Biochemist: What is the target, and where does the binder sit?

Structural biologist: It is a HEAT repeat domain-containing protein from Aeromonas, possibly just one domain of it. Our nanobody sits on a mostly helical surface that mixes hydrophobic and charged side chains. The structures and binding effects are all model predictions, so experiments might show something different.

Biochemist: Here are the sequences, numbered sequentially along each chain, without an antibody scheme.

Target: MMNNEQKLIHHLLAGVKDPRSDVKAAALIAIGESGMIDEDLFIAALEDGVKDPRADVKAAAHAGMGRMLRNSNRQ

Starting nanobody: QVQLVETGGGLVQPGGSLRLSCTASGFTGTIYRYTWYRQAPGKQRELVAVIKTRSGKINYTDSVRGRFTISRDNTKNMVYLQMNSLKPEDTAVYYCNVNYYDSWGQGTQVTVSS

A model of the two together, with the target as the first chain:
Amino acid sequence: MMNNEQKLIHHLLAGVKDPRSDVKAAALIAIGESGMIDEDLFIAALEDGVKDPRADVKAAAHAGMGRMLRNSNRQ
Amino acid sequence: QVQLVETGGGLVQPGGSLRLSCTASGFTGTIYRYTWYRQAPGKQRELVAVIKTRSGKINYTDSVRGRFTISRDNTKNMVYLQMNSLKPEDTAVYYCNVNYYDSWGQGTQVTVSS
């Protein structure tokens, strides 16, 4: 079984595939808060989210990108 | 929907080598990450090696670093694990995974015994 970090990553990725816009938007924000800028699946999810036709998802994807940049520990 | 098939296991003496292969089928998206895991009898499944397809970045668990090499075929959904200098503690069923999927193949048995 995956360790706890891997399990959480799995569930965030499931959230970005949820058909409900509020669930997907929340998952995109959380992905950005993780600061895991080297996780290609998270970057791909954010890139896809900005193309989503629903405004709350697009906004969450853009916010997630900004949070990802801030939280990636660019000291 | 995703099907994972591991091959290449066997019985080998300490110091020997094996090459594992994994085929992944049934995807509707892009594979960004291949992972090898192993599970010894009575133990939890543990991560062994990761290759990220976009960057090419590779990571290994400490106990296999320098002995195992993960690689992939970009034209086929296949990942490999070259295992050199095998030790009895490497004895386990080896599994591959893609994109953190919560779905597993049957695995391939590796037994290192004198």

Each trial is compared with the parent sequence, the best design so far. Suppose someone swaps in G56N and Y101T. Is that an upgrade for binding?

Structural biologist: No, the prediction is more of a wash. Binder position 56, in CDR2, has no steady target contact either way. In CDR3, Tyr101 only grazes target Lys17, and threonine only grazes target Met2 and His10, so little seems to be at stake.

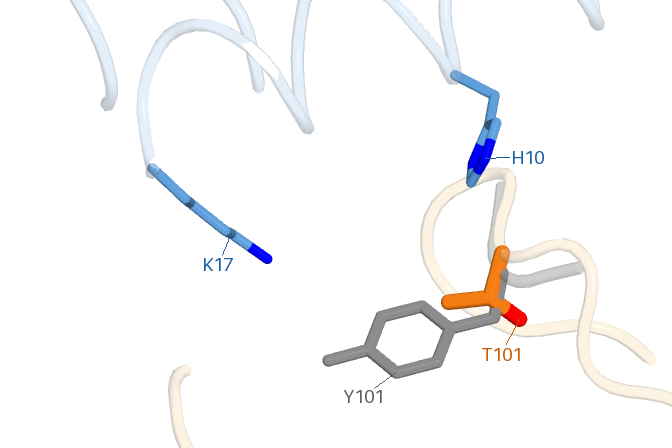
Y101T near target His10 and Lys17, with the old side chain gray, the new one orange and target residues blue. These views use one predicted model apiece and draw its polar contacts as dashes; the discussion ignores those that don't recur across predictions.

Biochemist: What would you expect G56N alone to do to binding strength?

Structural biologist: Probably nothing. Asparagine offers an amide for hydrogen bonding but, like the glycine, finds no lasting partner on the target.

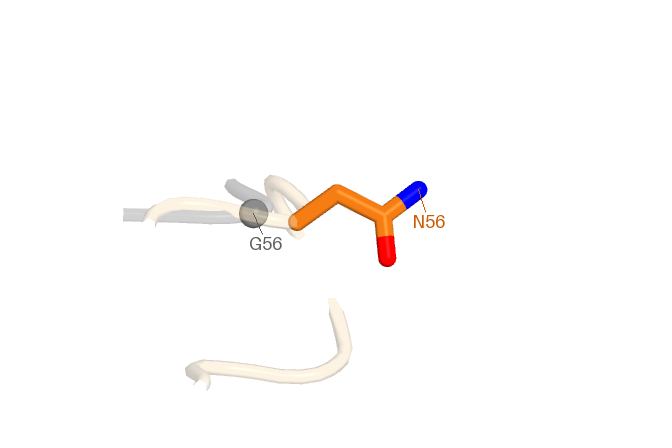
G56N, with no target residue close enough to draw.

Biochemist: How does Y100Q with D102S look for binding?

Structural biologist: Poor; predicted binding deteriorates, with no reliable pose. Binder Tyr100 in CDR3 packs against target Met2, Gln6, Ile9, His10, Leu13, Glu39 and Leu41, hydrogen-bonding to Glu39 and, through its backbone, to His10. Binder Asp102 merely brushes target Met2 and His10. Losing the ring is the likelier cause, though this trial cannot separate the mutations.

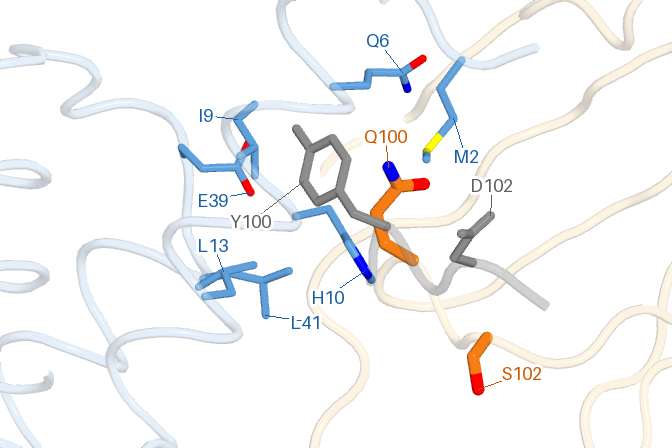
Y100Q and D102S with target Met2, Gln6, Ile9, His10, Leu13, Glu39 and Leu41.

Biochemist: Does Y101F make the association less stable?

Structural biologist: No, predicted stability is about the same. Removing the hydroxyl leaves no steady contact, but the faint touch on target Lys17 apparently contributes little.

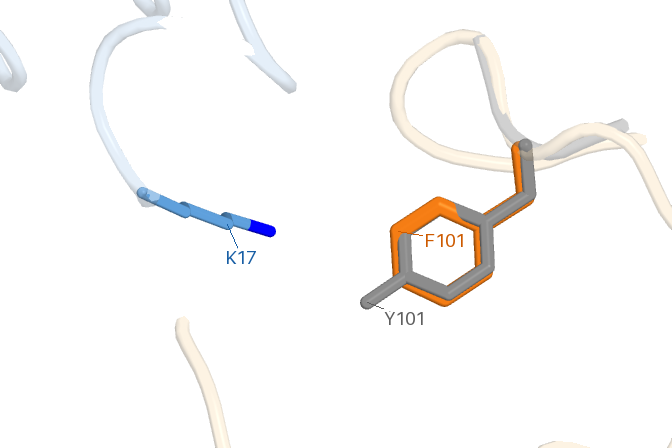
Y101F beside target Lys17.

Biochemist: Suppose we put in N99Y. Would that improve binding?

Structural biologist: No, it is a predicted downgrade. Binder Asn99, in CDR3, rests against target Leu41, and with tyrosine there is no trustworthy pose. The ring may be too bulky for that spot.

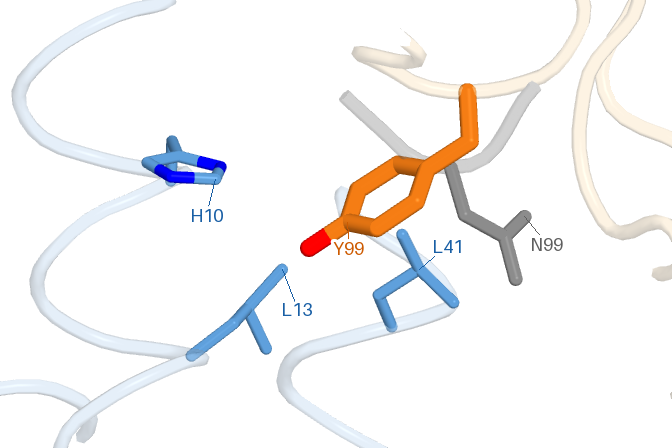
N99Y near target His10, Leu13 and Leu41.

Biochemist: What do you expect R54K with Y100K to do to binding?

Structural biologist: Probably weaken it, and the placement becomes uncertain. Binder Arg54, in CDR2, packs on target Asp40 and forms a salt bridge with Glu47. Lysine keeps the charge but has less reach, while at binder position 100 it replaces a well-packed ring. Either change could be responsible.

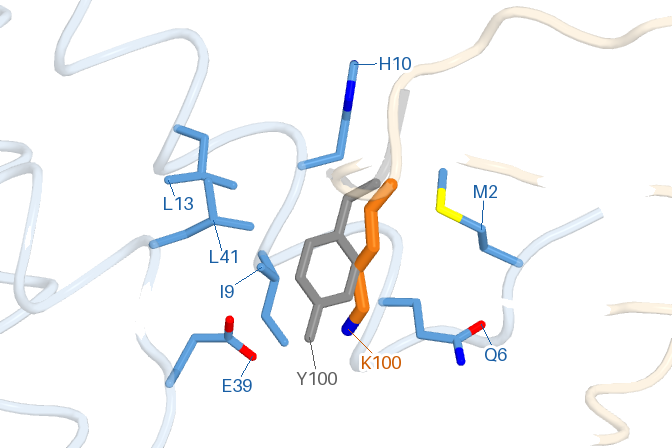
Y100K, laid onto the earlier design's pose, with target Met2, Gln6, Ile9, His10, Leu13, Glu39 and Leu41.

Biochemist: How does R54L look?

Structural biologist: Poor; modelled binding declines, and no dependable pose emerges. Leucine cannot form the salt bridge to target Glu47, and a hydrophobic side chain presumably suits this acidic patch badly.

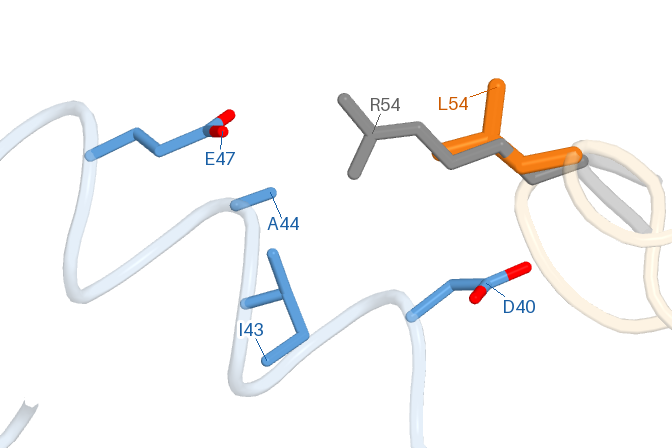
R54L near target Asp40, Ile43, Ala44 and Glu47.

Biochemist: Does D102V destabilize the complex?

Structural biologist: Yes, it is predicted to be less stable, with no convincing pose. Binder Asp102 hardly touches target Met2 and His10, so the contacts don't explain this. Valine's branching might disturb the CDR3 loop.

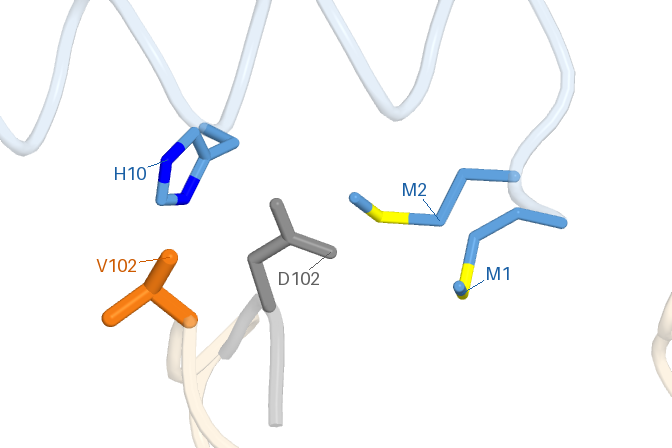
D102V near target Met1, Met2 and His10.

Biochemist: Suppose the mutation is R54A. Is that an upgrade?

Structural biologist: No, a predicted downgrade, again without a settled pose. Alanine can neither reach target Glu47 nor pair with its charge. Since small and large nonpolar replacements both do worse, the arginine's charge probably matters.

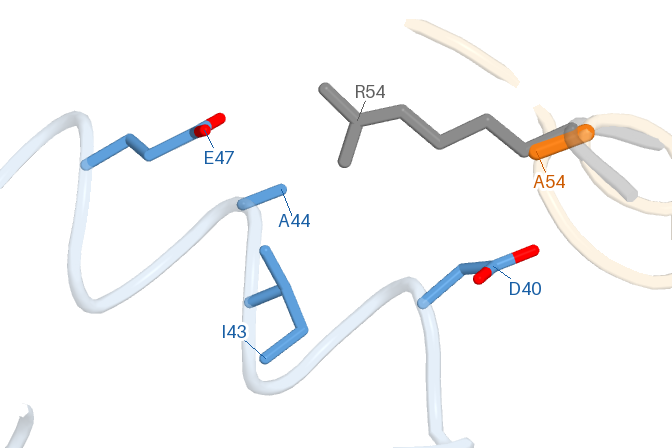
R54A near target Asp40, Ile43, Ala44 and Glu47.

Biochemist: What should T30Y with N99D do to binding strength?

Structural biologist: Probably strengthen it, and this becomes the parent sequence. In CDR1, binder Thr30 has no steady contact, whereas Tyr30 makes a backbone hydrogen bond to target Lys17. Binder Asp99 leaves target Leu41, packs on Leu13, makes a backbone hydrogen bond to His10 and forms a salt bridge with Lys17.

The pose shifts too. Binder Tyr32 trades target Asp40 for Leu13, Lys17 and Ala45. Hydrogen bonds from binder Tyr37 to target Gln6, and from binder Lys52 to the backbone of target Asp38, disappear. Engaging Lys17 plausibly helps, but neither mutation can take the credit alone.

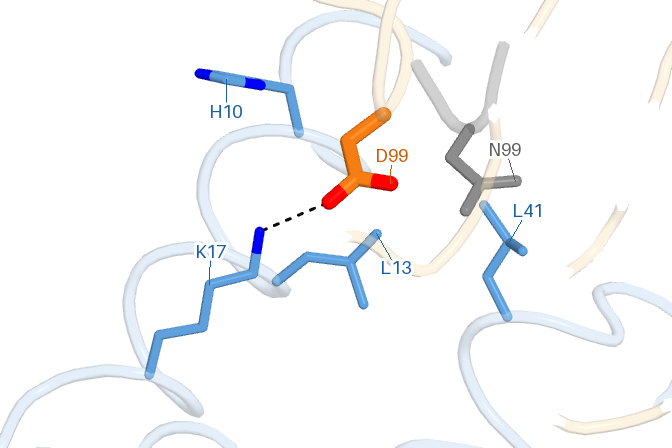
N99D with target His10, Leu13, Lys17 and Leu41.

Biochemist: How does Y101T look on this parent sequence?

Structural biologist: Unremarkable, with predicted binding about unchanged. Binder Tyr101 now packs on target His10, while threonine just skims His10 and Met2. The pose moves: binder Tyr32 returns to target Asp40, leaving Leu13, Lys17 and Ala45, and binder Tyr37 regains its hydrogen bond and packing with target Gln6. These exchanges may cancel out, and we keep the parent sequence.

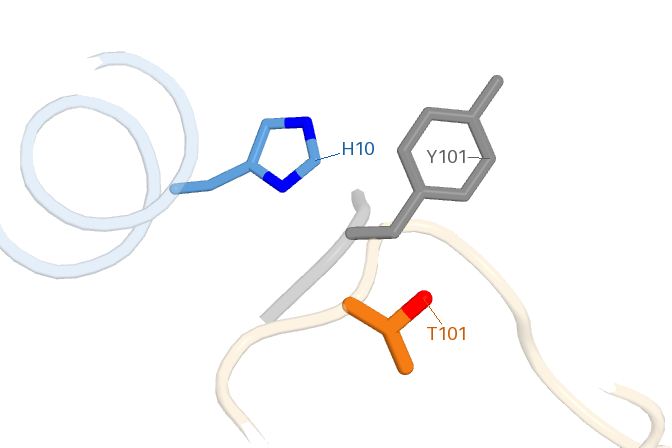
Y101T beside target His10.

Biochemist: Does R33L make the association less stable?

Structural biologist: No, it is predicted to become far more stable, and we carry it forward. Binder position 33, in CDR1, packs on target Leu41 both before and after. I infer that the gain lies in the quality of that contact: leucine gives Leu41 a hydrophobic partner, without the cost of partly burying arginine's charge.

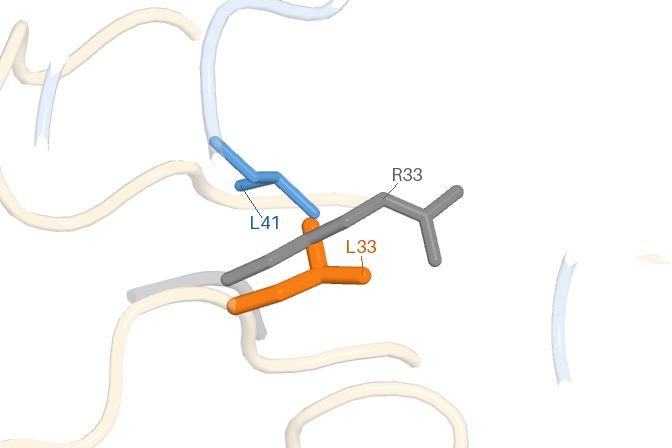
R33L against target Leu41.

Biochemist: Suppose we add R54K and Y101P. Would binding benefit?

Structural biologist: No, that is a large predicted downgrade, with no reliable pose. Binder Arg54 now packs on target Ala44 and forms a salt bridge with Asp48, despite the like charge of target Lys51 nearby. Lysine may not reproduce that geometry. Proline removes binder Tyr101's packing on target His10 and constrains the backbone, so the blame could lie with either.

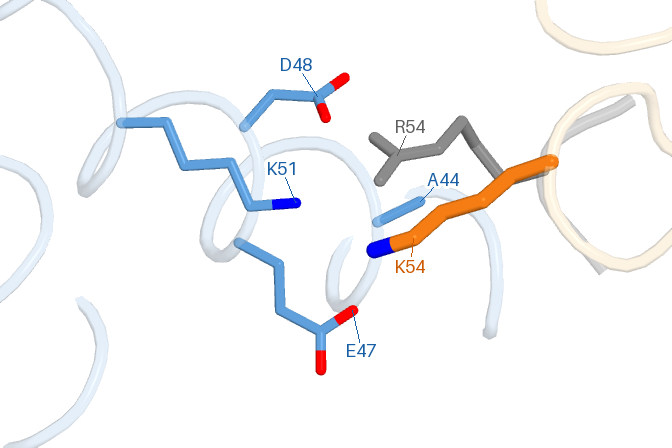
R54K, laid onto the earlier design's pose, with target Ala44, Glu47, Asp48 and Lys51.

Biochemist: What would you expect from Y100F?

Structural biologist: Probably much weaker binding. Binder Tyr100 packs on target Met2, Gln6, Ile9 and Leu41, whereas phenylalanine sits against His10 and Leu13, with a backbone hydrogen bond to His10. Binder Tyr37 and Asn97 both lose target Met2. Binder Lys52 switches its salt bridge from target Asp40 to Glu39, and binder Ser55 packs on and hydrogen-bonds to Asp40. The hydroxyl seems to help seat the ring, although it has no evident hydrogen bond in this parent sequence.

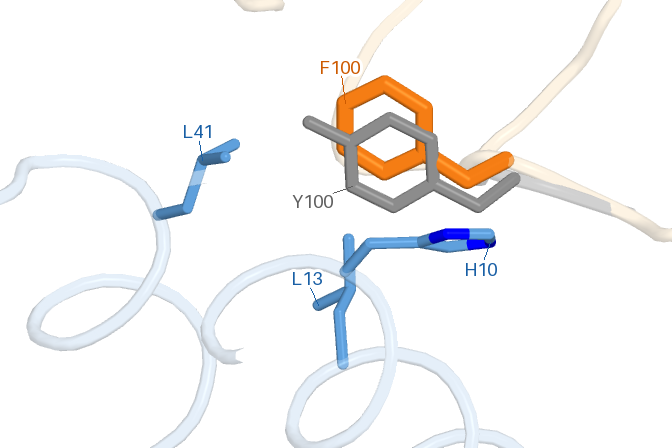
Y100F, with the old binder laid onto the new pose, near target His10, Leu13 and Leu41.

Biochemist: How does D102S look by itself?

Structural biologist: Unremarkable; predicted binding holds steady. Binder Asp102 here packs on target Met2 and Lys7 and forms a salt bridge with Lys7, while serine makes no steady contact. That bridge appears dispensable, perhaps because water competes for it.

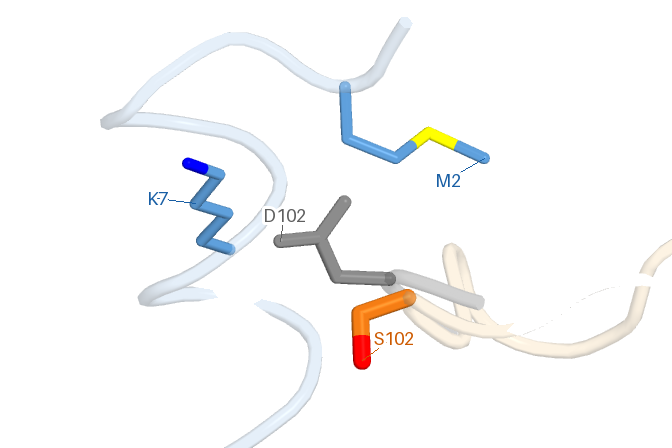
D102S near target Met2 and Lys7.

Biochemist: Does Y101G make the complex less stable?

Structural biologist: No, predicted stability rises, giving a new parent sequence. The tyrosine's packing on target His10 gives way to faint contact with His10 and Met2. Binder Lys52 gains a salt bridge to target Glu39, and binder Lys57 packs on target Asp40. Binder Asn97 loses its packing on target Met2, and binder Asp102 its bridge to target Lys7. Threonine also removes the ring but brings no gain, so glycine's backbone freedom may be what helps.

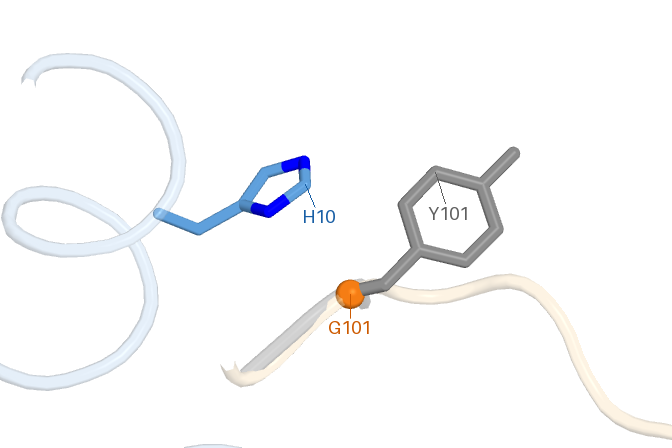
Y101G beside target His10.

Biochemist: Suppose someone swaps in N97V. Is that an upgrade?

Structural biologist: No, a large predicted downgrade. Binder Asn97, in CDR3, only brushes target Met2, and valine has no steady contact. The losses lie elsewhere: binder framework residues Tyr37 and Trp104 come off target Met2, and binder Tyr32 stops packing on target Asp48. Asn97 may support the binder's local shape.

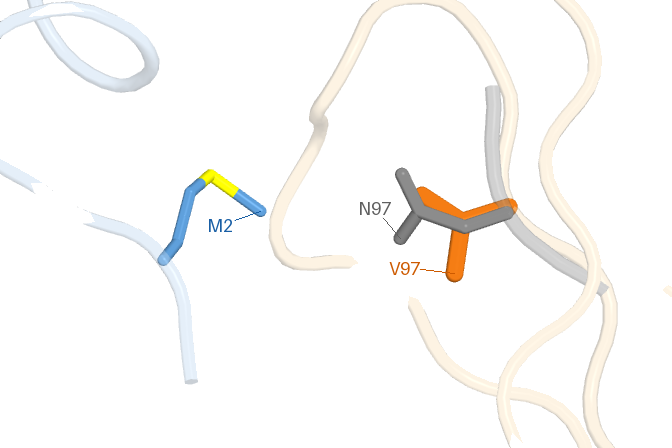
N97V near target Met2.

Biochemist: And what would N97I do to binding strength?

Structural biologist: Probably weaken it. Isoleucine keeps the light touch on target Met2, but binder Trp104 loses Met2 and binder Lys52 loses its bridge to target Glu39. Both branched, nonpolar replacements seem to unsettle contacts beyond their own.

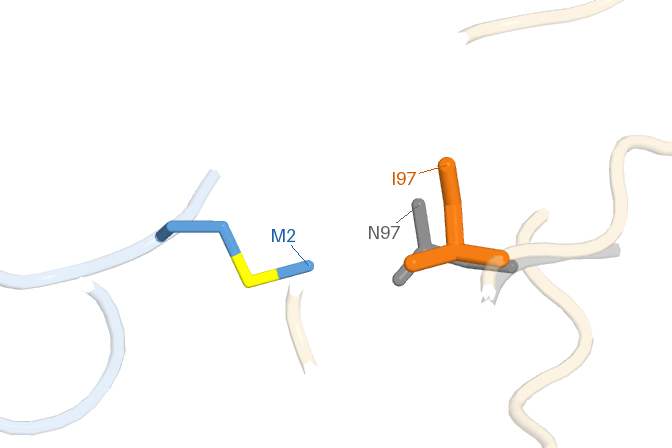
N97I near target Met2.

Biochemist: How does Y100F with G101R look?

Structural biologist: Very poor; predicted binding deteriorates sharply, leaving no credible pose. Binder Tyr100 packs on target Met2, Gln6 and Ile9, and Y100F alone is already costly on the previous parent sequence. Arginine adds bulk and charge where binder Gly101 just grazes target Met2 and His10, but its share of the loss is unknown.

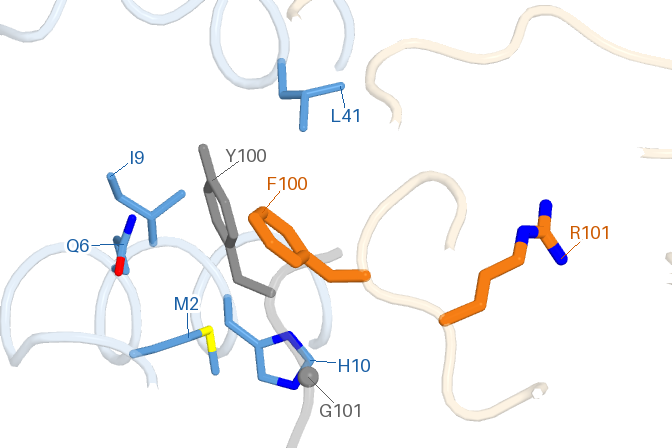
Y100F and G101R with target Met2, Gln6, Ile9, His10 and Leu41.

Biochemist: Which design comes out best overall?

Structural biologist: The one carrying T30Y, R33L, N99D and Y101G. It is predicted to bind far better than the start, with a confidently modelled interface.

Final nanobody: QVQLVETGGGLVQPGGSLRLSCTASGFTGYIYLYTWYRQAPGKQRELVAVIKTRSGKINYTDSVRGRFTISRDNTKNMVYLQMNSLKPEDTAVYYCNVDYGDSWGQGTQVTVSS

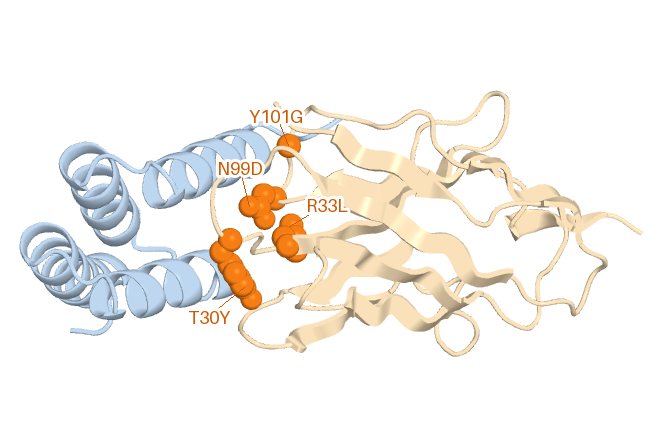
The final complex, with the target pale blue, the binder pale orange and side chains that differ from the start as orange spheres.

Biochemist: So what does this target want from a binder?

Structural biologist: The predictions favor hydrophobic packing bordered by complementary charges. Binder Leu33 covers target Leu41, and binder Tyr100 lies against target Met2, Gln6 and Ile9. Binder Tyr32 spans target Leu13, Lys17, Ala44, Ala45 and Asp48, while binder Tyr37 and Trp104 pack on target Met2, though those three aromatics are untested by mutation.

Binder Asp99 and Tyr30, supported only as a pair, engage target Lys17. The target's acidic side suits positive residues: binder Arg54 pairs with target Asp48, and binder Lys52 and Lys57 with target Asp40, with Lys52 also reaching target Glu39. On the binder, glycine is favored at 101, while asparagine at 56 and serine at 102 are tolerated.

The predictions argue against arginine at binder position 33, nonpolar residues at 54, tyrosine at 99, valine or isoleucine at 97 and valine at 102. They also favor leaving binder Tyr100 intact, since even removing its hydroxyl carries a large predicted cost.